A tyrosine on one of the target's helices stood out at this binding site, with phenylalanines from the binder gathered against it and a strip of valine and isoleucine nearby. The target was a core-binding (CB) domain-containing protein from Aphanomyces astaci, and the binder was a 79-residue minibinder. Every structure and every effect on binding described here was computed rather than measured.

Target sequence: MAPATILQRQDTSLEDIIDSCLADSTKERYESGLRQIIKWIHVTGGTHLLKDDGTVDLRVFQYDNFVQFIVWVYQHTPVKVGTMSGYRAALRWYYKLEDVAMPVEYEI

Starting binder: MSPEERRRAANKRRATELFEQADAKFKNGEPDSEIRALFKQFIVVFQKLFPKVQFPEGFLASNPIDELVAFFGVLVGLL

Structure prediction before any mutation:
């Protein structure tokens, strides 16, 4: 079954290449956004929002914290408004990655 | 709907209305001071929804009006 094997491998290989390039680029953007959130947490003393490994603890991070972060970024960084919309996407990605139920406010 | 849920929904509608008025004034080329006054009212309502959010004194005066319109549009999208 060479054609089916080739198609299966071609589809998997093509998907792997595309997913690797796009996922790495997209993942890097999301990870950069999460690093900015972690920076905000450290600067404002909200370390209760972090796990022991320094990543965001989604069990305690609430939507109000995200809104506070968005306002803080506008006030304290040169980040443009267009970049701010990506932070929501980064958190939605992280909820899925960690298999944590996403607060309904993110689904707007 | 509980009284708190009703109050929260009303605050979301009011904040959205304030932004829409400010955006309309901006698009019509009306004075920046009138647009900033609407954003000042927006902040009051927004802080009822998100009490821990803070805006320092001079925030509205220190930012270009076009950047404020874009930013408050982002905040409406968080509602």
């Amino acid at each position: 079954m060479a054609p089916a094997t080739i198609l299966q491998r071609q589809d998997t290989s093509l998907e792997d290449i595309i997913d690797s390039c796009l996922a790495d680029s997209t993942k890097e953007r999301y990870e950069s956004g999460l690093r900015q959130i972690i920076k905000w947490i450290h600067v404002t003393g909200g370390t209760h929002l972090l796990k022991d490994d320094g990543t965001v603890d989604l069990r305690v991070f609430q939507y109000d914290n995200f809104v506070q972060f968005i306002v803080w970024v506008y006030q304290h960084t040169p980040v443009k408004v267009g970049t701010m919309s990506g932070y929501r996407a980064a958190l939605r990605w992280y909820y899925k990655l960690e298999d944590v139920a996403m607060p309904v406010e993110y689904e707007i | 709907m509980s009284p708190e849920e009703r109050r929260r929904a009303a605050n979301k509608r009011r904040a959205t209305e304030l932004f829409e008025q400010a955006d309309a004034k901006f698009k019509n080329g009306e004075p920046d001071s009138e647009i900033r006054a609407l954003f000042k009212q927006f902040i009051v309502v927004f802080q009822k929804l998100f009490p821990k959010v803070q805006f320092p004194e001079g925030f509205l005066a220190s930012n270009p009006i076009d950047e404020l319109v874009a930013f408050f549009g982002v905040l409406v999208g968080l509602l």

The binder met the target mainly through a long loop and its third helix, with binder F59 and F71 lying against that tyrosine, target Y74. All replacements were made in the binder. Each mutant was built from the current lead, initially the starting design, and its replacements were carried forward only if it outperformed that lead.

The first mutant combined F55L, A70G and L78R. Loop residue F55 had rested on target V71; in the third helix, A70 had met target V81, and L78 had covered target F66, V67 and I70 while its backbone hydrogen-bonded to target Y63. The modelled interface deteriorated sharply. The binder shifted, L55 and G70 only grazed their partners, and R78 found no lasting contact. A charged side chain probably suited that nonpolar patch poorly, although any of the replacements could have contributed.

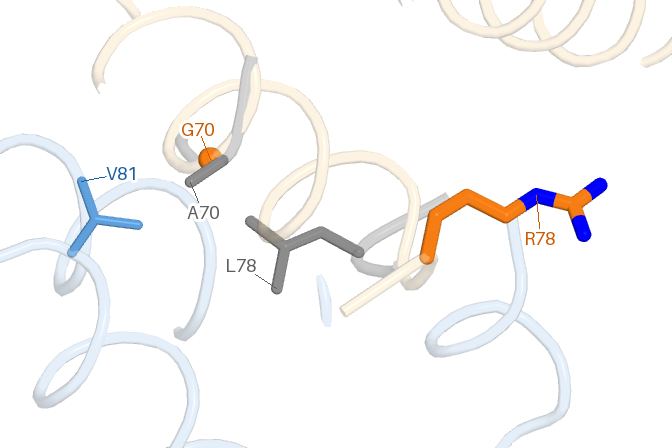
L78R and A70G near target V81, with the old binder laid onto the new pose, old side chains in gray, new ones in orange and the target's in blue. In every panel, a dashed line is a polar contact in that particular model; the description keeps to bonds found in a majority of the models.

Next came F50D, E67I and L78W. Loop residue F50 had lain across target Y63, D64 and V67, E67 in the third helix had brushed target Y74, and L78 had occupied the nonpolar patch. This mutant was far inferior by the score. It could not be placed reliably on the target, so its contacts were unknown. Repulsion between aspartate and target D64, or crowding by tryptophan, was plausible.

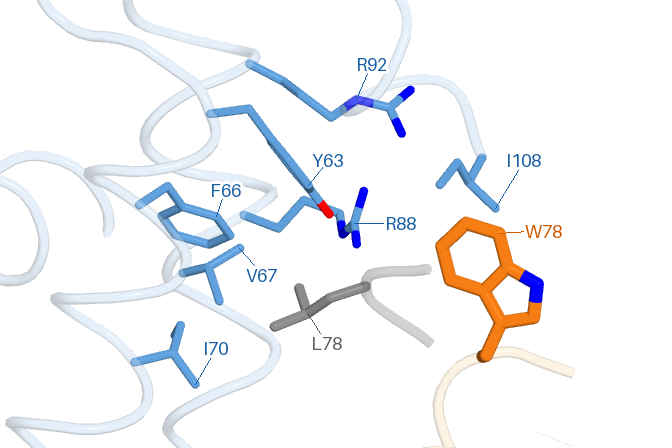
L78W laid onto the earlier design's pose, among target Y63, F66, V67, I70, R88, R92 and I108.

F55L was then paired with F71W. Both phenylalanines had touched target V71, and F71, in the third helix, also met target Y74. The pair underperformed in silico. L55 still reached target V71, but W71 kept only target Y74, and the loop lost contacts with target Q68, Y74 and Q75. The larger ring may have disturbed the neighbouring loop.

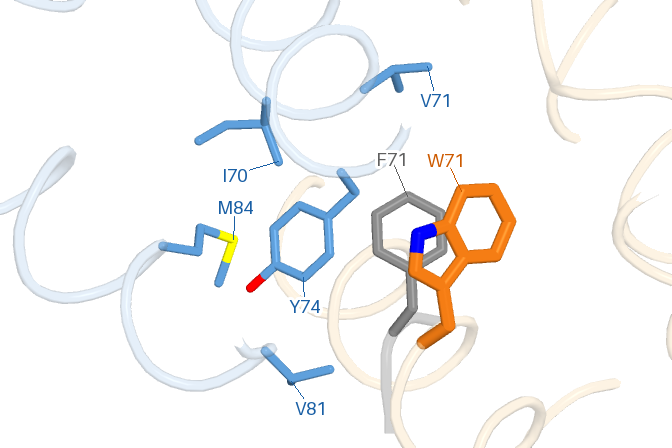
F71W beside target I70, V71, Y74, V81 and M84.

Another mutant joined F71W to Q54N, at a loop residue whose backbone had hydrogen-bonded to target Q75. It was inferior by the score. N54 preserved that bond, as expected of a main-chain interaction, while W71 again lost target V71. Suspicion therefore fell on the tryptophan, though it was never tested alone.

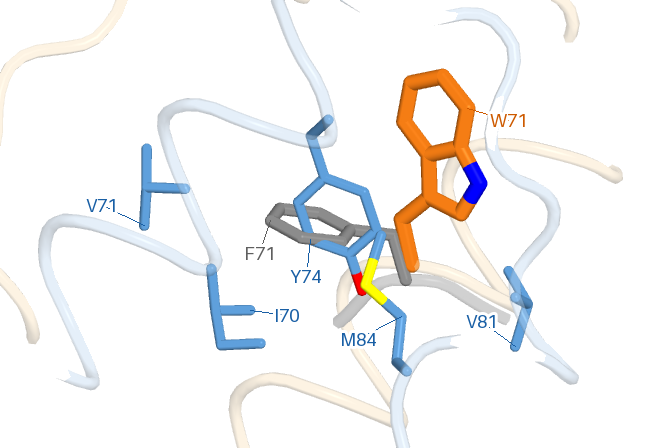
F71W with target I70, V71, Y74, V81 and M84 around it.

N63K and V74L followed. In the loop, N63 had only skimmed target Y74, and in the third helix, V74 had leaned on target V81. The modelled interface improved, and this mutant became the current lead. K63 lay against target Y74, and L74 reached target M84 and S85 as well as V81, although binder L78 lost target F66. Both longer side chains seemed to fill available space, and their contributions could not be separated.

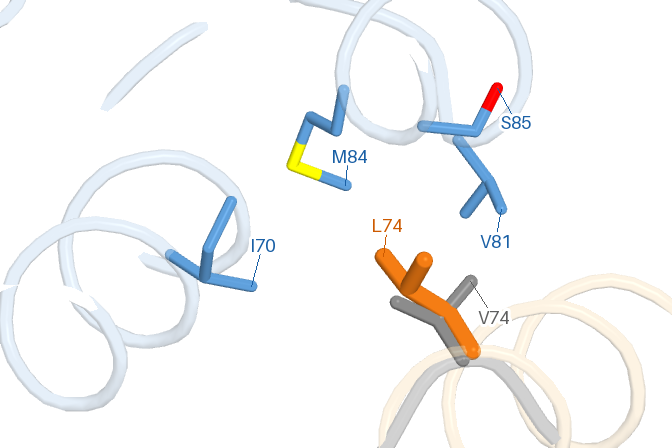
V74L facing target I70, V81, M84 and S85.

On this background, F50V, K52Q and L74S were introduced together. F50 had covered target Y63, D64 and V67, loop residue K52 had touched target Q68, and L74 had spanned target V81, M84 and S85. The mutant underperformed severely in silico. No dependable binding arrangement emerged, perhaps because shrinking both F50 and L74 removed too much nonpolar surface.

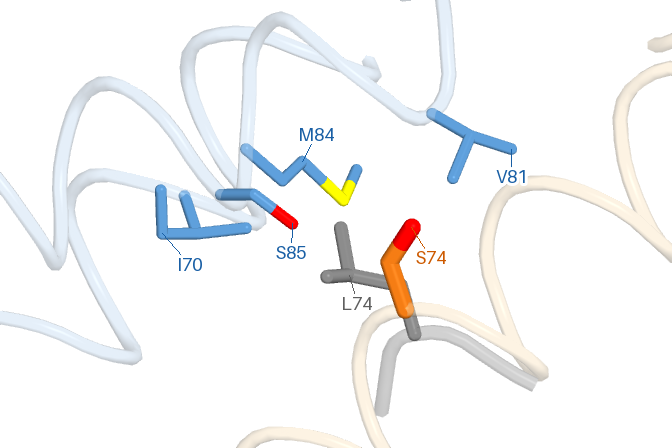
L74S shown with target I70, V81, M84 and S85.

The next pairing was F55L with L78V, where F55 had contacted target V71 and L78 had sat against target V67 and I70. By the score, the result was far inferior. Its position on the target was uncertain, leaving no contacts to interpret. Valine, shorter than leucine and less favorable in a helix, may have served position 78 poorly.

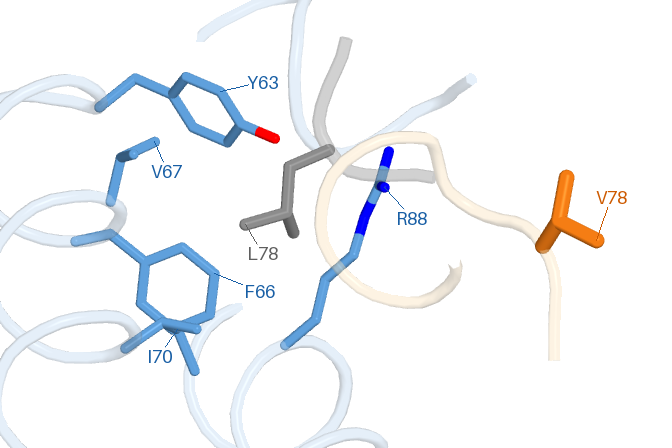
L78V laid onto the earlier design's pose, near target Y63, F66, V67, I70 and R88.

F59E, A70V and F71W altered residues that had touched, respectively, target Y74 and Q75, target V81, and target V71 and Y74. The modelled interface deteriorated greatly. E59 scarcely reached target Q75, V70 had no stable partner, and binder L74 lost target S85. W71 retained both partners this time, so the lost packing at positions 59 and 70 offered a likelier explanation for the size of the decline.

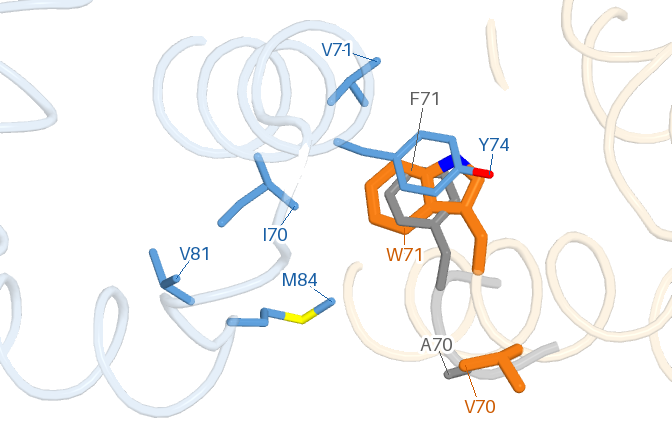
F71W and A70V alongside target I70, V71, Y74, V81 and M84.

R8E was combined with F50L. R8, in the first helix, had made no lasting target contact, whereas F50 had spanned target Y63, D64 and V67. This mutant underperformed by a wide margin in silico. E8 remained unengaged, and L50 kept target D64 and V67 but missed Y63. Loss of aromatic packing was a likely cause, although an indirect effect of the charge reversal remained possible.

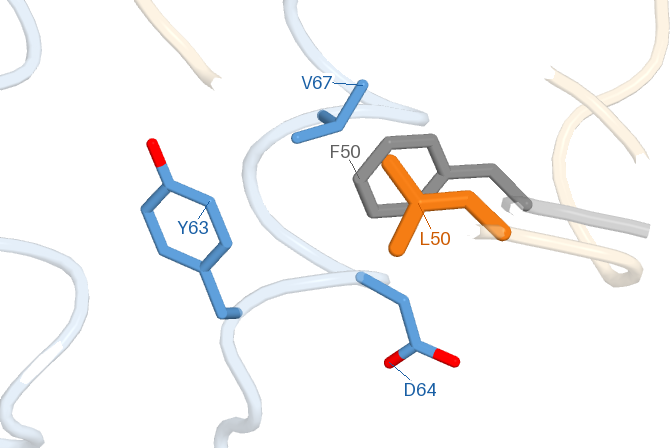
F50L opposite target Y63, D64 and V67.

F50N and L74V replaced that same ring and the leucine lying against target V81, M84 and S85. The modelled interface deteriorated markedly. N50 merely brushed target V67, and V74 made only faint contact with target I70 and V81. Both smaller residues apparently left surface uncovered, and new contacts by binder F71 and L78 did not compensate.

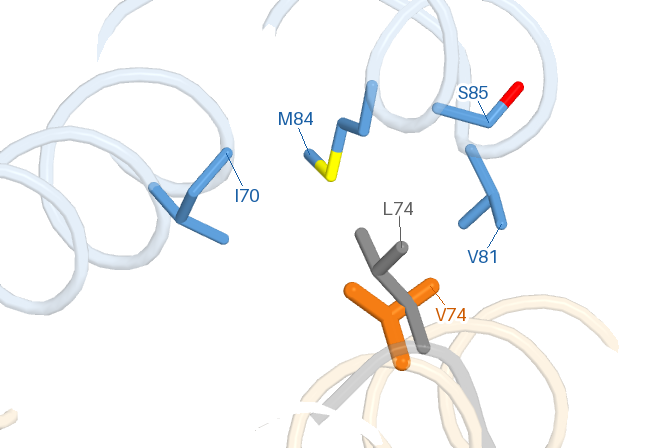
L74V next to target I70, V81, M84 and S85.

The following mutant carried R8N, K52S and L75I. R8 had lacked a target partner, K52 had rested on target Q68, and L75 in the third helix had grazed target I70 and V71. It proved inferior by the score. S52 hydrogen-bonded to target Q68, N8 and I75 behaved like their predecessors, and some packing was gained elsewhere. The contacts did not explain the decline.

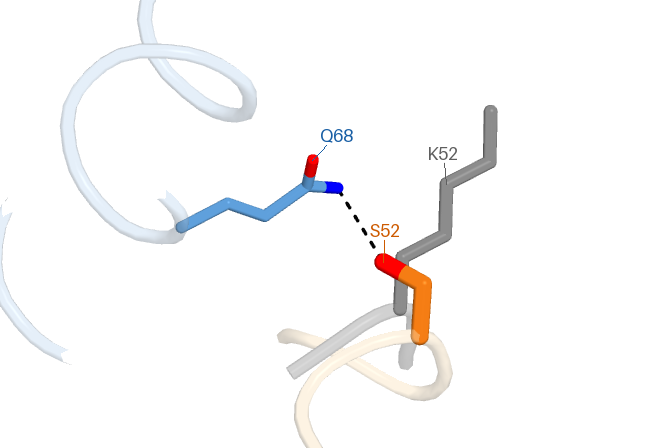
K52S beside target Q68.

F59V, L74M and L75F came next. F59 had met target Y74 and Q75, L74 had covered target V81, M84 and S85, and L75 had lightly touched target I70 and V71. In silico, the mutant underperformed heavily. The binder moved, V59 disengaged, M74 settled on target Y74 and V81, and F75 pressed against target V71 and Y74. The added ring may have displaced binder F71, which lost target V71.

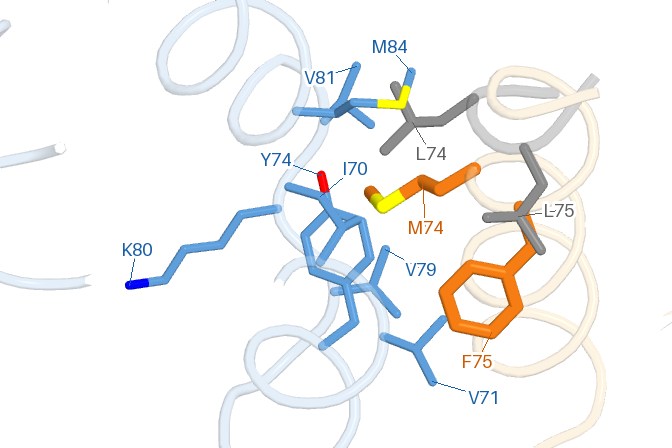
L74M and L75F among target I70, V71, Y74, V79, K80, V81 and M84.

F46W and F50V changed phenylalanines that had shared target V67, with F46 reaching it from the second helix. The score placed this mutant as far inferior. W46 held that contact, but V50 touched only target Y63, and the binder lost its links to target Q68 and R88. A larger neighbour apparently could not make up for a smaller residue at position 50.

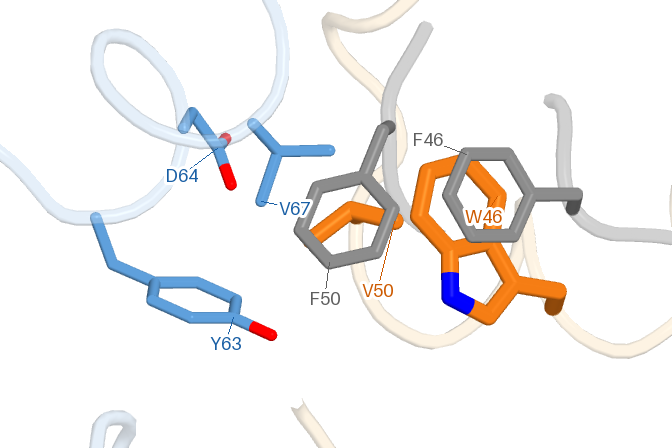
F50V and F46W with target Y63, D64 and V67.

F26H, K52R and P56D were then made together. F26, in the first helix, had no persistent target contact; in the loop, K52 had touched target Q68 and P56 had skimmed target Q75. The mutant outperformed the current lead in silico and took its place. R52 kept target Q68 and formed a salt bridge with target D64, while D56 hydrogen-bonded to target H76 and, through its backbone, to Q75. H26 remained unengaged. The new polar bonds probably helped, though no replacement was isolated.

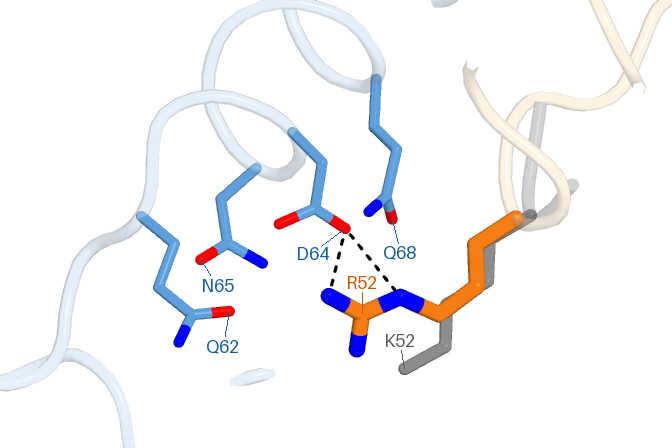
K52R near target Q62, D64, N65 and Q68.

From this lead came F55M and L74W, at residues that had contacted target V71 and target V81, M84 and S85, respectively. The modelled interface deteriorated. M55 retained its partner, and W74 added target F66 and I70 and a hydrogen bond to S85. However, binder F50 lost target Y63 and D64, and binder D56 lost target H76. The bulky ring may have gained local contacts at the loop's expense.

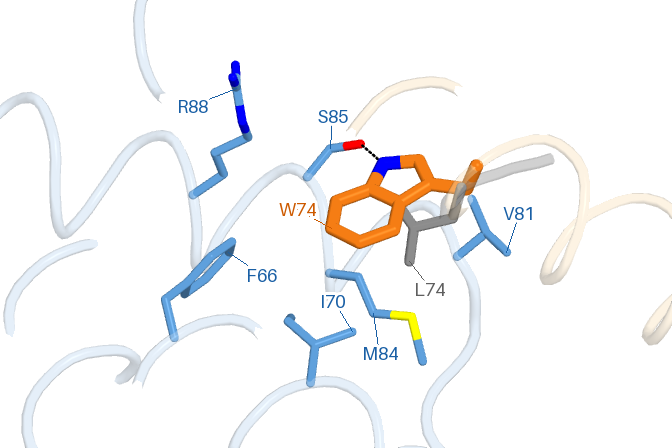
L74W amid target F66, I70, V81, M84, S85 and R88.

F50M was paired with E67R. F50 had covered target Y63, D64 and V67, and the backbone of E67 had hydrogen-bonded to target Y74. This mutant was greatly inferior by the score. R67 preserved the bond, while M50 kept target Y63 and V67 but lost D64. Flexible methionine was probably a poor substitute for a flat ring, although the charge reversal could also have mattered.

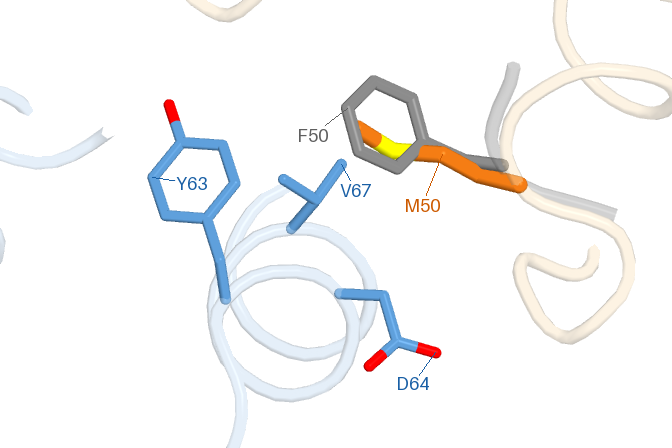
F50M facing target Y63, D64 and V67.

The best design overall carried F26H, K52R, P56D, N63K and V74L: MSPEERRRAANKRRATELFEQADAKHKNGEPDSEIRALFKQFIVVFQKLFPRVQFDEGFLASKPIDELVAFFGLLVGLL

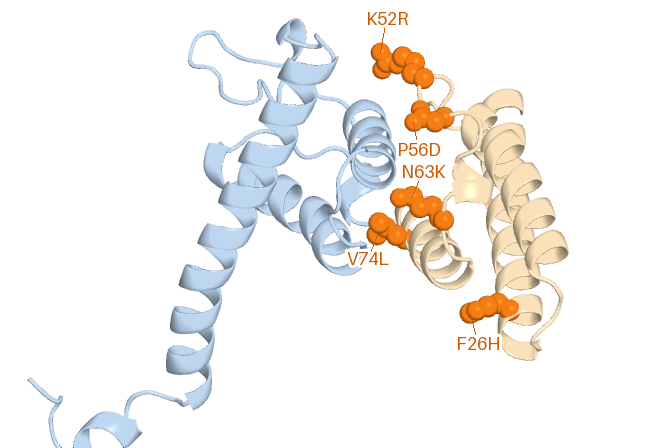
The final complex, with the target in pale blue, the binder in pale orange and side chains that differ from the start as orange spheres.

For this target, the predictions favored a closely fitted hydrophobic centre. Binder phenylalanines at positions 46, 50, 55, 59 and 71 covered the helical face from target Y63 to Q75, while leucine 74 met target V81, M84 and S85 and leucine 78 met target I70. Around that centre they favored, as groups of replacements, arginine 52 near target D64 with aspartate 56 near target H76, and lysine 63 against target Y74 with leucine 74.

The predictions most consistently disfavored replacing binder F50, F59 or L78, since every mutant that did so fell far behind, albeit always with other replacements present. They also argued against giving up F55, shrinking position 74, or placing tryptophan at 71 or 74. Extra contacts at one position were not enough when the loop lost its own.